The target is the (d)CMP kinase of Frisingicoccus sp., an enzyme that phosphorylates CMP and dCMP. Its site is mostly helical, with nonpolar patches among charged side chains, and the binder is a nanobody. Structures and binding effects alike come from computation, with nothing measured.

Target, possibly one domain of the protein: MIITIDGYSCQGKSYVGRALAEEMGLEFLATGRLVRYVAFLFNQLQDGISDTEVLLQKAVEIMKSTAVCDIVNCEYLETEETERTLKITSEYPFVFEQVVRVIRAYAADRDIVLDGRFTFNIFPHAHRSYYFRSSVQRRASLEVSSKNMSYDEALRYIAFRDSFEKQYDLPERVQIIDLAPDIRAGDLIQYLKNDIRNEG

Starting nanobody: QVQLVESGGGLVQAGGSLRLSCAASGSIFGINLTGWYRQAPGKQRELVAAIASGGGTFYADSVKGRFTISRDNAKNTVYLQMNSLKPGDTAVYYCNLELRLPLLPLDYWGQGTQVTVSS

Folding the sequences together gives this model.
């Protein structure tokens, strides 16, 4: 059984995904940690080699030979140094391609919840695919503060963003979960458990 | 490495025009969103205009009707045409590029270009 939980950095998404996996006896994988591990290895491998692609290829080969449980438990994936290196990895599509292959191979024989942004594309035959989206009110409040705009401007910006994102039509099989501002994690987890257990 | 280089800033009289450019160097993959922000001394940075790779646009109310954002995909360059400039438009203008990668979103900032509108 494969479950995908995707969406932009929604507060509590990874918490809900991990708690859901625990309560249902499923494994949990935060897929972004594999890309972060390649970036971390790149930083560790800088010992006189100046070719970025060669270093990334070497980091990718080490990642491929590392047990996924050791990758996801690595302590240093959330550092500023790793964040800076992630921008370098974005210039090299083969890094992403190899991470996807590792994710696909790992999940093939497992009952697992995958947490990411577009993991529903990796597993088109997942048992359930969810896309978490913050409420319009919460998103507008964040845009007011982060972009110094009025609330009405923030609503127009959100409409612009949503129209732009609709160009990448989510497959019909992907359920959009609109997170109410006052939603409790426990209630959401219970809803998802009931939906996953529903054969229809 | 992706780098953003803003150009076209300068000193202009009120009522005048400037055209800002944001040129992206390096390899850019997939779908992206480019925004122009500005920050006046002592003020919070604010979004001025944005353009999506599919052509959709957004404008702040303070610049609507005066500013036009556009893109040249062949040159990986986004432009901000600023007409009917006012002293209140005086700020450092920053370009931001948001890349939508399948597993990880990344964004980049330019160093900024000064626009000064004299009365």
């Amino acid at each position: 059984m494969i479950i995908t939980i995707d969406g932009y950095s929604c507060q509590g998404k990874s918490y809900v995904g991990r708690a859901l996996a625990e309560e249902m006896g499923l494994e949990f994988l935060a897929t972004g940690r594999l890309v972060r591990y390649v970036a971390f290895l790149f930083n560790q491998l800088q010992d006189g080699i100046s070719d970025t692609e060669v270093l990334l290829q070497k980091a990718v080969e080490i990642m491929k030979s590392t047990a996924v449980c050791d990758i996801v438990n690595c302590e240093y994936l959330e550092t500023e140094e790793t964040e800076r290196t992630l921008k370098i990895t974005s210039e090299y599509p083969f890094v992403f391609e190899q991470v996807v292959r590792v994710i696909r191979a790992y999940a093939a024989d497992r009952d697992i919840v995958l947490d990411g942004r577009f993991t529903f594309n990796i597993f088109p035959h997942a048992h359930r695919s969810y896309y978490f989206r913050s409420s319009v009110q919460r998103r507008a409040s964040l845009e007011v503060s982060s972009k110094n705009m009025s609330y009405d401007e923030a609503l127009r910006y959100i409409a612009f963003r949503d129209s732009f994102e609709k160009q990448y039509d989510l497959p019909e099989r992907v359920q959009i979960i609109d997170l109410a501002p006052d939603i409790r994690a426990g209630d959401l987890i219970q809803y998802l458990k009931n939906d996953i257990r529903n054969e229809g | 490495q992706v780098q953003l280089v803003e150009s076209g800033g300068g000193l202009v009289q009120a009522g005048g025009s400037l055209r800002l450019s944001c040129a992206a160097s390096g390899s850019i993959f997939g779908i992206n969103l480019t925004g122009w922000y500005r920050q006046a001394p002592g003020k919070q940075r604010e979004l001025v205009a944005a353009i999506a790779s599919g052509g959709g646009t957004f404008y702040a109310d303070s610049v609507k009707g005066r500013f036009t954002i556009s893109r040249d995909n062949a040159k990986n360059t986004v432009y901000l045409q600023m007409n009917s400039l006012k002293p209140g438009d005086t700020a450092v203008y920053y370009c931001n590029l948001e890349l939508r990668l399948p597993l990880l979103p990344l964004d980049y900032w330019g160093q900024g270009t000064q626009v000064t509108v004299s009365s």

Numbering runs sequentially along each chain, not by an antibody scheme. Mutations are always in the binder, and each candidate is built on and compared with the reference, the best design so far.

## Candidate 1

L33I + A52T alters CDR1's Leu33, against the target's Phe160 and Arg161, and CDR2's Ala52, against its Phe160 and Phe164. Would this candidate outcompete the reference?

Plausibly not; they are predicted to be evenly matched, so the reference stays. Ile33 trades Phe160 for Phe164 and Thr52 keeps both, suggesting that this aromatic patch tolerates modest reshaping.

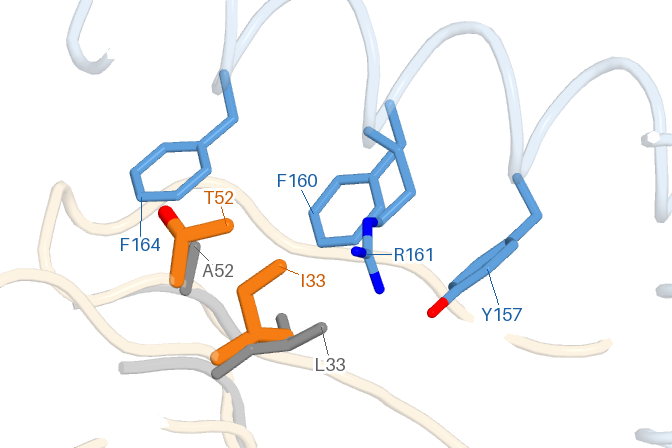
L33I + A52T near the target's Phe160, Arg161 and Phe164, with old side chains gray, new ones orange and target residues blue. Dashes in these pictures mark polar contacts in a single prediction; the discussion ignores those that don't recur across predictions.

## Candidate 2

L99Y + R100S + L101Y + L103N rewrites CDR3. Leu99 grazes the target's Ser90 and Leu101 rests on it, Arg100 hydrogen-bonds to its Tyr8, and Leu103 meets its Val35, Phe96 and Val99. How would you describe the predicted impact?

Negligible, most likely. Tyr101 and Asn103 hydrogen-bond to the target's backbone, perhaps offsetting lost nonpolar contact.

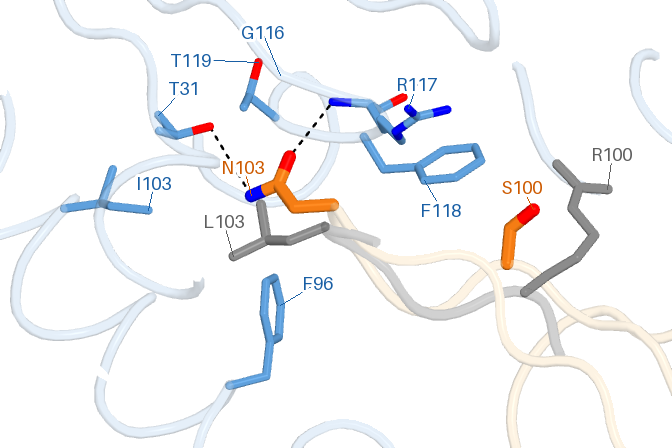
L103N and R100S near the target's Phe96, Arg117 and Phe118.

## Candidate 3

A52S + L104I changes Ala52, on the target's Phe160 and Phe164, and CDR3's Leu104, on its Leu86. True or false: this would favor binding?

True, as predicted, and this becomes the reference. Ser52 keeps both contacts, while Ile104 also reaches the target's Val35 and Phe96. Fuller nonpolar packing may explain the gain, though neither mutation is tested alone.

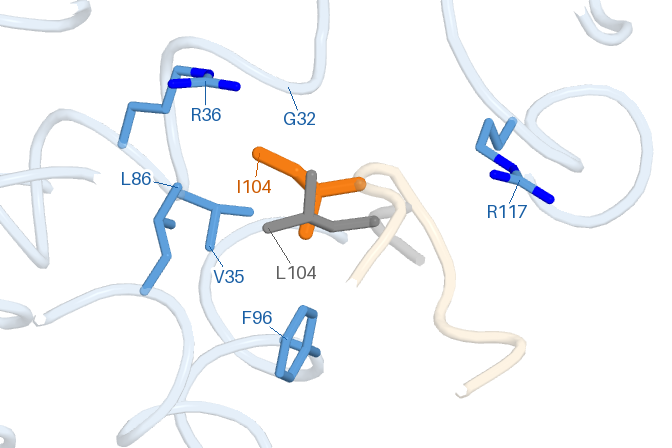
L104I near the target's Val35, Leu86 and Phe96.

## Candidate 4

L33V + R100K + L103Y + Y108F replaces Leu33, on the target's Phe160; Arg100, now salt-bridged to its Glu165; Leu103, in its nonpolar pocket; and CDR3's Tyr108, hydrogen-bonded to its Lys87 backbone and Ser90. Does this enhance binding?

No, it reduces predicted binding. Lys100 lacks the salt bridge, and Phe108, with no hydroxyl, loses steady contact. Either loss could matter.

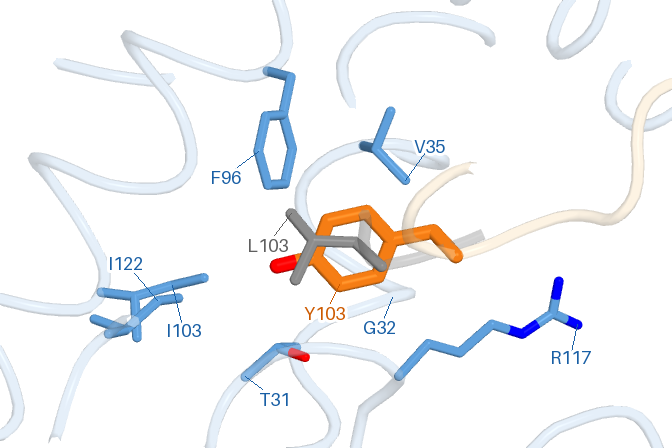
L103Y near the target's Thr31, Val35 and Phe96.

## Candidate 5

F58I + R100Q + L103I + L106M changes CDR2's Phe58, against the target's Met149, Arg156, Tyr157 and Phe160. It also replaces salt-bridging Arg100, pocket-bound Leu103, and Leu106, on the target's Leu86 and Lys87. How does predicted affinity change?

It probably falls. Ile58 misses Met149, neutral Gln100 forms no salt bridge, and Ile103 loses a backbone hydrogen bond to the target's Arg117. The cost may be shared.

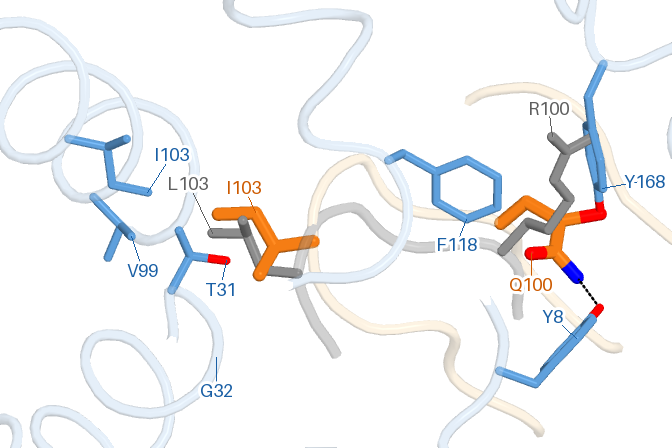
L103I and R100Q near the target's Tyr8, Val99 and Phe118.

## Candidate 6

G30N + N32E + L33I + L103F alters CDR1's Gly30 and Asn32, which make little contact, Leu33 on the target's Phe160, and Leu103 on its Val35, Val99 and Ile103. Is predicted binding worse or better?

Neither; it is about unchanged. Phe103 contacts more of the pocket but loses the backbone hydrogen bond, and Glu32 approaches the target's like-charged Glu165. These effects may cancel.

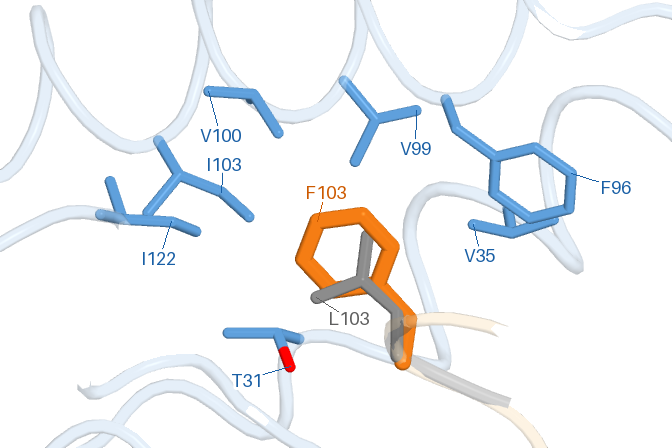
L103F near the target's Val35, Phe96, Val99 and Ile122.

## Candidate 7

I31F + N32D + S52K + P102A replaces Ile31, on the target's Tyr168, Ser52, on its Phe160 and Phe164, and the lightly engaged Asn32 and Pro102. Would this candidate outcompete the reference?

No, it is predicted to lose badly. Lys52 gains hydrogen bonds, but Phe31 loses Tyr168. Removing proline may also loosen CDR3.

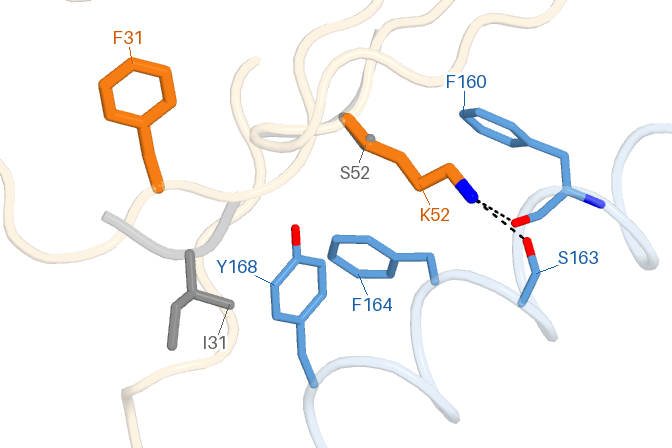
S52K and I31F near the target's Phe160, Ser163, Phe164 and Tyr168.

## Candidate 8

L33G + T57Y changes Leu33, which rests on the target's Phe160, and CDR2's Thr57, which only brushes it. How would you describe the predicted impact?

Strongly negative, most likely. Gly33 makes no steady contact, and Tyr57 adds none. Removing the side chain plausibly leaves a gap over the aromatic patch.

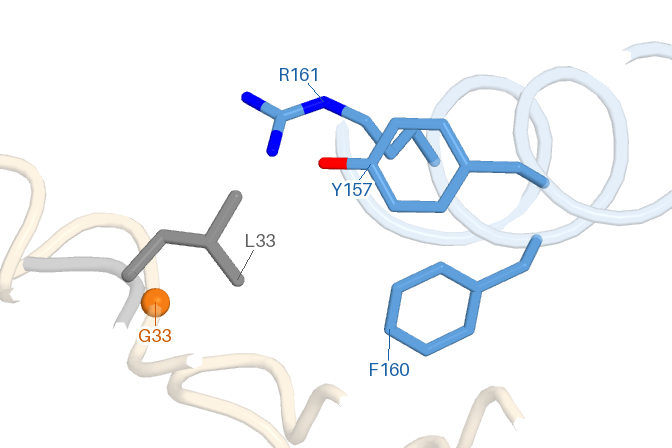
L33G near the target's Tyr157, Phe160 and Arg161.

## Candidate 9

G26H + T57D alters two peripheral residues: CDR1's Gly26 skims the target's Glu91, and Thr57 its Phe160. True or false: this would favor binding?

False; it is predicted to disfavor binding. Neither new residue gains contact, and the binder's Tyr108 loses hold of the target's Lys87. The local contacts do not explain why.

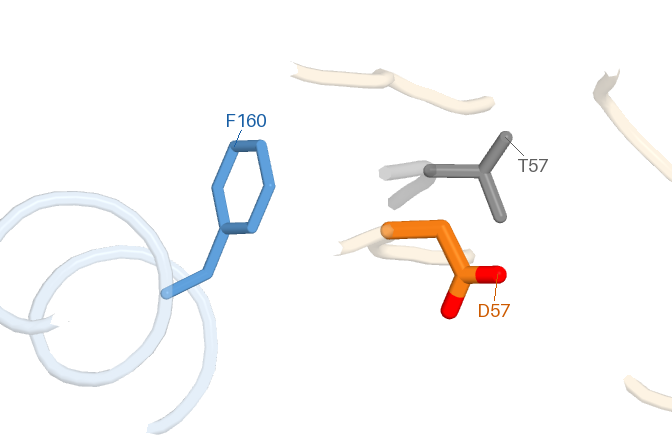
T57D near the target's Phe160.

## Candidate 10

G26E + F58E + D107G + Y108T changes Gly26, near the target's Glu91; Phe58, on its Tyr157 and Phe160; and Asp107 and Tyr108, both hydrogen-bonded to its Lys87. Does this enhance binding?

No, predicted binding drops sharply, and no reliable bound arrangement emerges. Losing two well-placed rings while adding acids near the target's Glu91 and Glu153 is a possible cause.

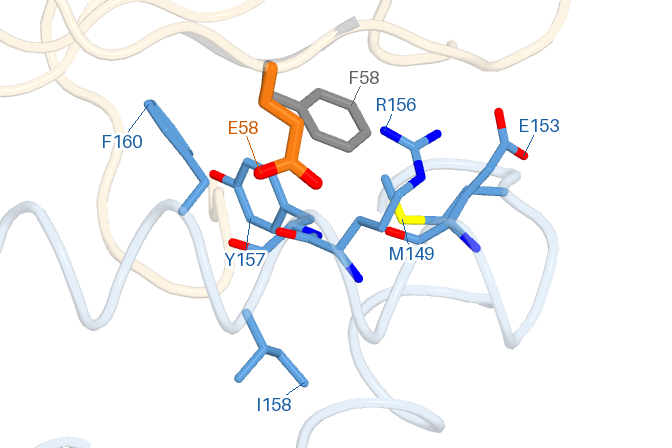
F58E, laid onto the reference's pose, near the target's Met149, Glu153, Tyr157 and Phe160.

## Candidate 11

I28L + T57L + Y59F + L103I replaces the peripheral Ile28 and Thr57, pocket-bound Leu103, and Tyr59, whose backbone bonds to the target's Arg156. How does predicted affinity change?

It probably falls. Phe59 keeps its bond, but the binder's Ile103 loses the target's Val35 and Arg117. Branching near the backbone may fit poorly here.

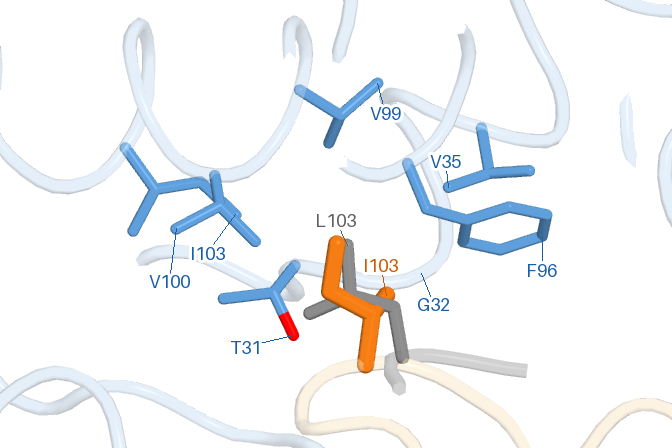
L103I near the target's Thr31, Val35 and Val99.

## Candidate 12

I31P + I104L changes Ile31, on the target's Tyr168, and restores leucine in place of Ile104, on its Val35, Leu86 and Phe96. Is predicted binding worse or better?

Worse, as modelled. Pro31 adds the target's Phe164 and Leu104 keeps the same partners, so direct contacts do not explain it. A subtler shift in CDR3 might.

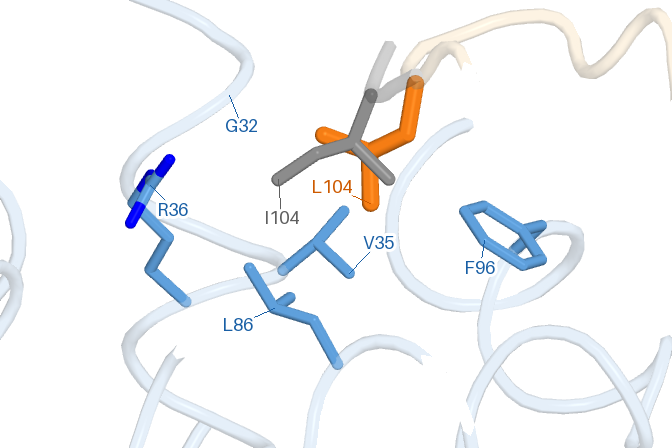
I104L near the target's Val35, Leu86 and Phe96.

## Candidate 13

I51T + E98Y + R100H + L103V alters the peripheral Ile51, pocket-bound Leu103, and Glu98 and Arg100, salt-bridged respectively to the target's Arg161 and Glu165. Would this candidate outcompete the reference?

No, it is predicted to lose heavily. Both salt bridges disappear, and the shorter Val103 misses the target's Val99 and Ile103. These losses probably outweigh His100's new hydrogen bond to the target's Tyr168.

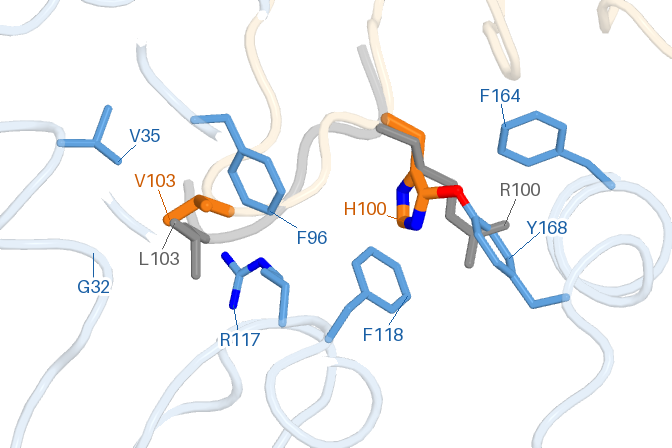
L103V and R100H near the target's Val35, Phe96, Phe164 and Tyr168.

## Candidate 14

P105T replaces CDR3's Pro105, which lies against the target's Arg117. How would you describe the predicted impact?

Positive, most likely, and this becomes the reference. Thr105 only grazes Arg117, and Leu103's backbone bond to it disappears, so contacts do not account for the gain. Threonine may let the loop relax.

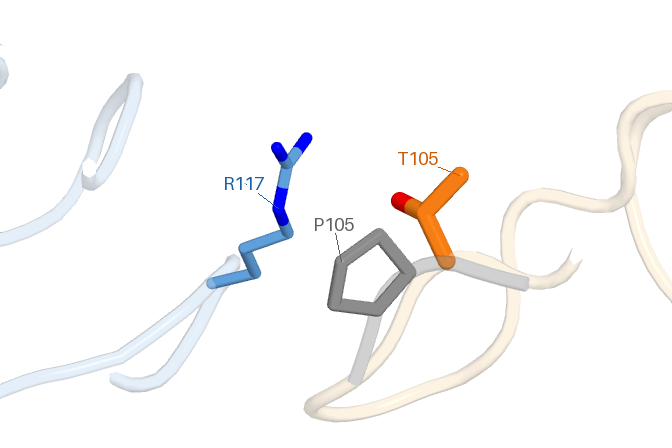
P105T near the target's Arg117.

## Candidate 15

F29W + I31P + G56D + R100Y changes CDR1's Phe29, on the target's Pro93 and Phe96; Ile31, on its Phe164 and Tyr168; CDR2's Gly56, skimming its Phe160; and Arg100, paired with its Glu165 but near its Arg161. True or false: this would favor binding?

True, by prediction, and all four are carried forward. Trp29 hydrogen-bonds to the target's Ser90 backbone, Asp56 to its Ser163, and Tyr100 to its Arg161, while Pro31 keeps both partners. Tyr100 also meets the target's Tyr8 and Phe164. New bonds and relieved repulsion plausibly help, though no mutation can be singled out.

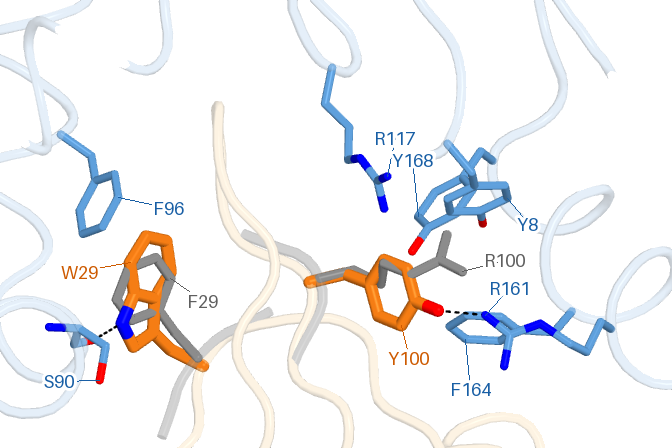
R100Y and F29W near the target's Tyr8, Ser90, Phe96 and Arg161.

## Candidate 16

S53N + Y108R alters CDR2's Ser53, which brushes the target's Phe164, and Tyr108, which rests on its Lys87 and hydrogen-bonds to its Ser90. Does this enhance binding?

No, it greatly reduces predicted binding. Arg108 gives up both contacts for a salt bridge to the target's Glu91, which the binder's Ser27 no longer touches. The charge pair seems a poor substitute.

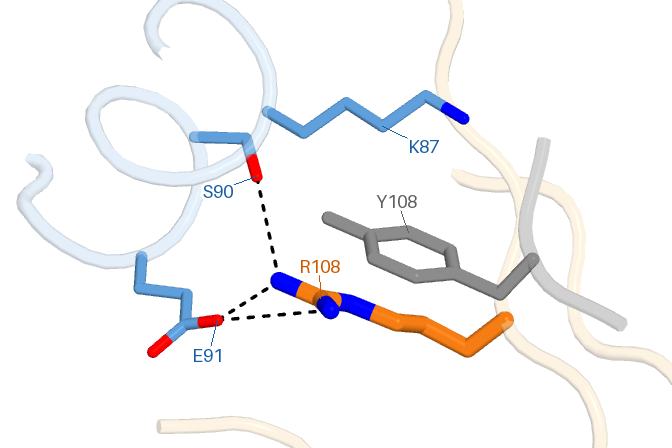
Y108R near the target's Lys87, Ser90 and Glu91.

## Candidate 17

F58Y + P102E changes Phe58, against the target's Met149, Arg156, Tyr157 and Phe160, and Pro102, against its Phe96. How does predicted affinity change?

It probably falls. Tyr58 keeps the same partners, while Glu102 trades Phe96 for a backbone bond to the target's Phe118. A charge may sit badly in these nonpolar surroundings.

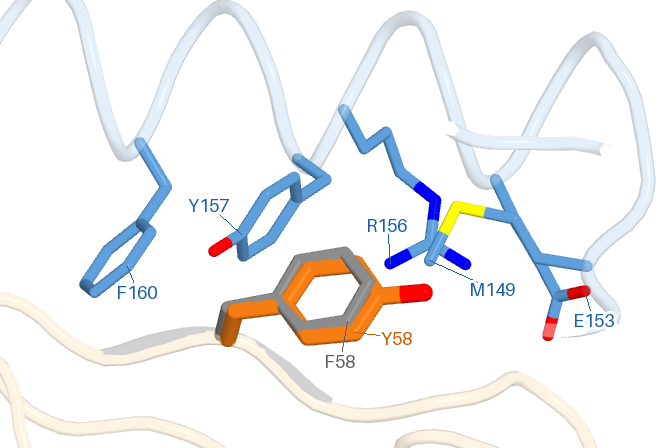
F58Y near the target's Met149, Arg156, Tyr157 and Phe160.

## What the predictions favor

Candidate 15 is the best design, carrying F29W + I31P + A52S + G56D + R100Y + L104I + P105T. It is predicted to bind far better than the start, with a confidently modelled interface in which Thr105 now hydrogen-bonds to the target's Arg117.

Final nanobody: QVQLVESGGGLVQAGGSLRLSCAASGSIWGPNLTGWYRQAPGKQRELVAAISSGGDTFYADSVKGRFTISRDNAKNTVYLQMNSLKPGDTAVYYCNLELYLPLITLDYWGQGTQVTVSS

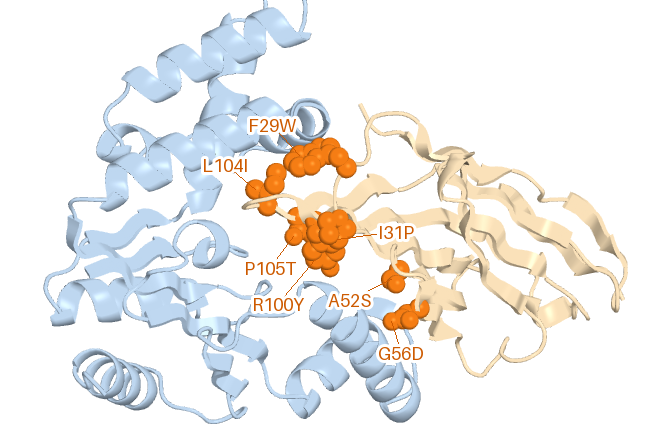
The final complex, with the target pale blue, the binder pale orange and mutated side chains as orange spheres.

The predictions favor covering two nonpolar regions. Around the target's Val35 and Phe96, the binder does best with Trp29, Pro102, Leu103 and Ile104, followed by threonine rather than proline at 105. Along the target's Tyr157, Phe160 and Phe164, it wants Phe58, leucine or isoleucine at 33, and a small residue at 52.

Polar contacts complete the fit: the binder's Glu98 and Tyr100 with the target's Arg161, Asp56 with its Ser163, and Tyr108 with its Ser90. The binder's framework residues Leu47 and Asp61, never varied, hold the target's Lys147 and Arg156.

The predictions disfavor glycine at binder position 33, isoleucine or valine at 103, and replacing Thr57, Phe58, Glu98, Pro102 or Tyr108, although each warning rests on combined mutations. Extra contacts alone do not guarantee a predicted gain.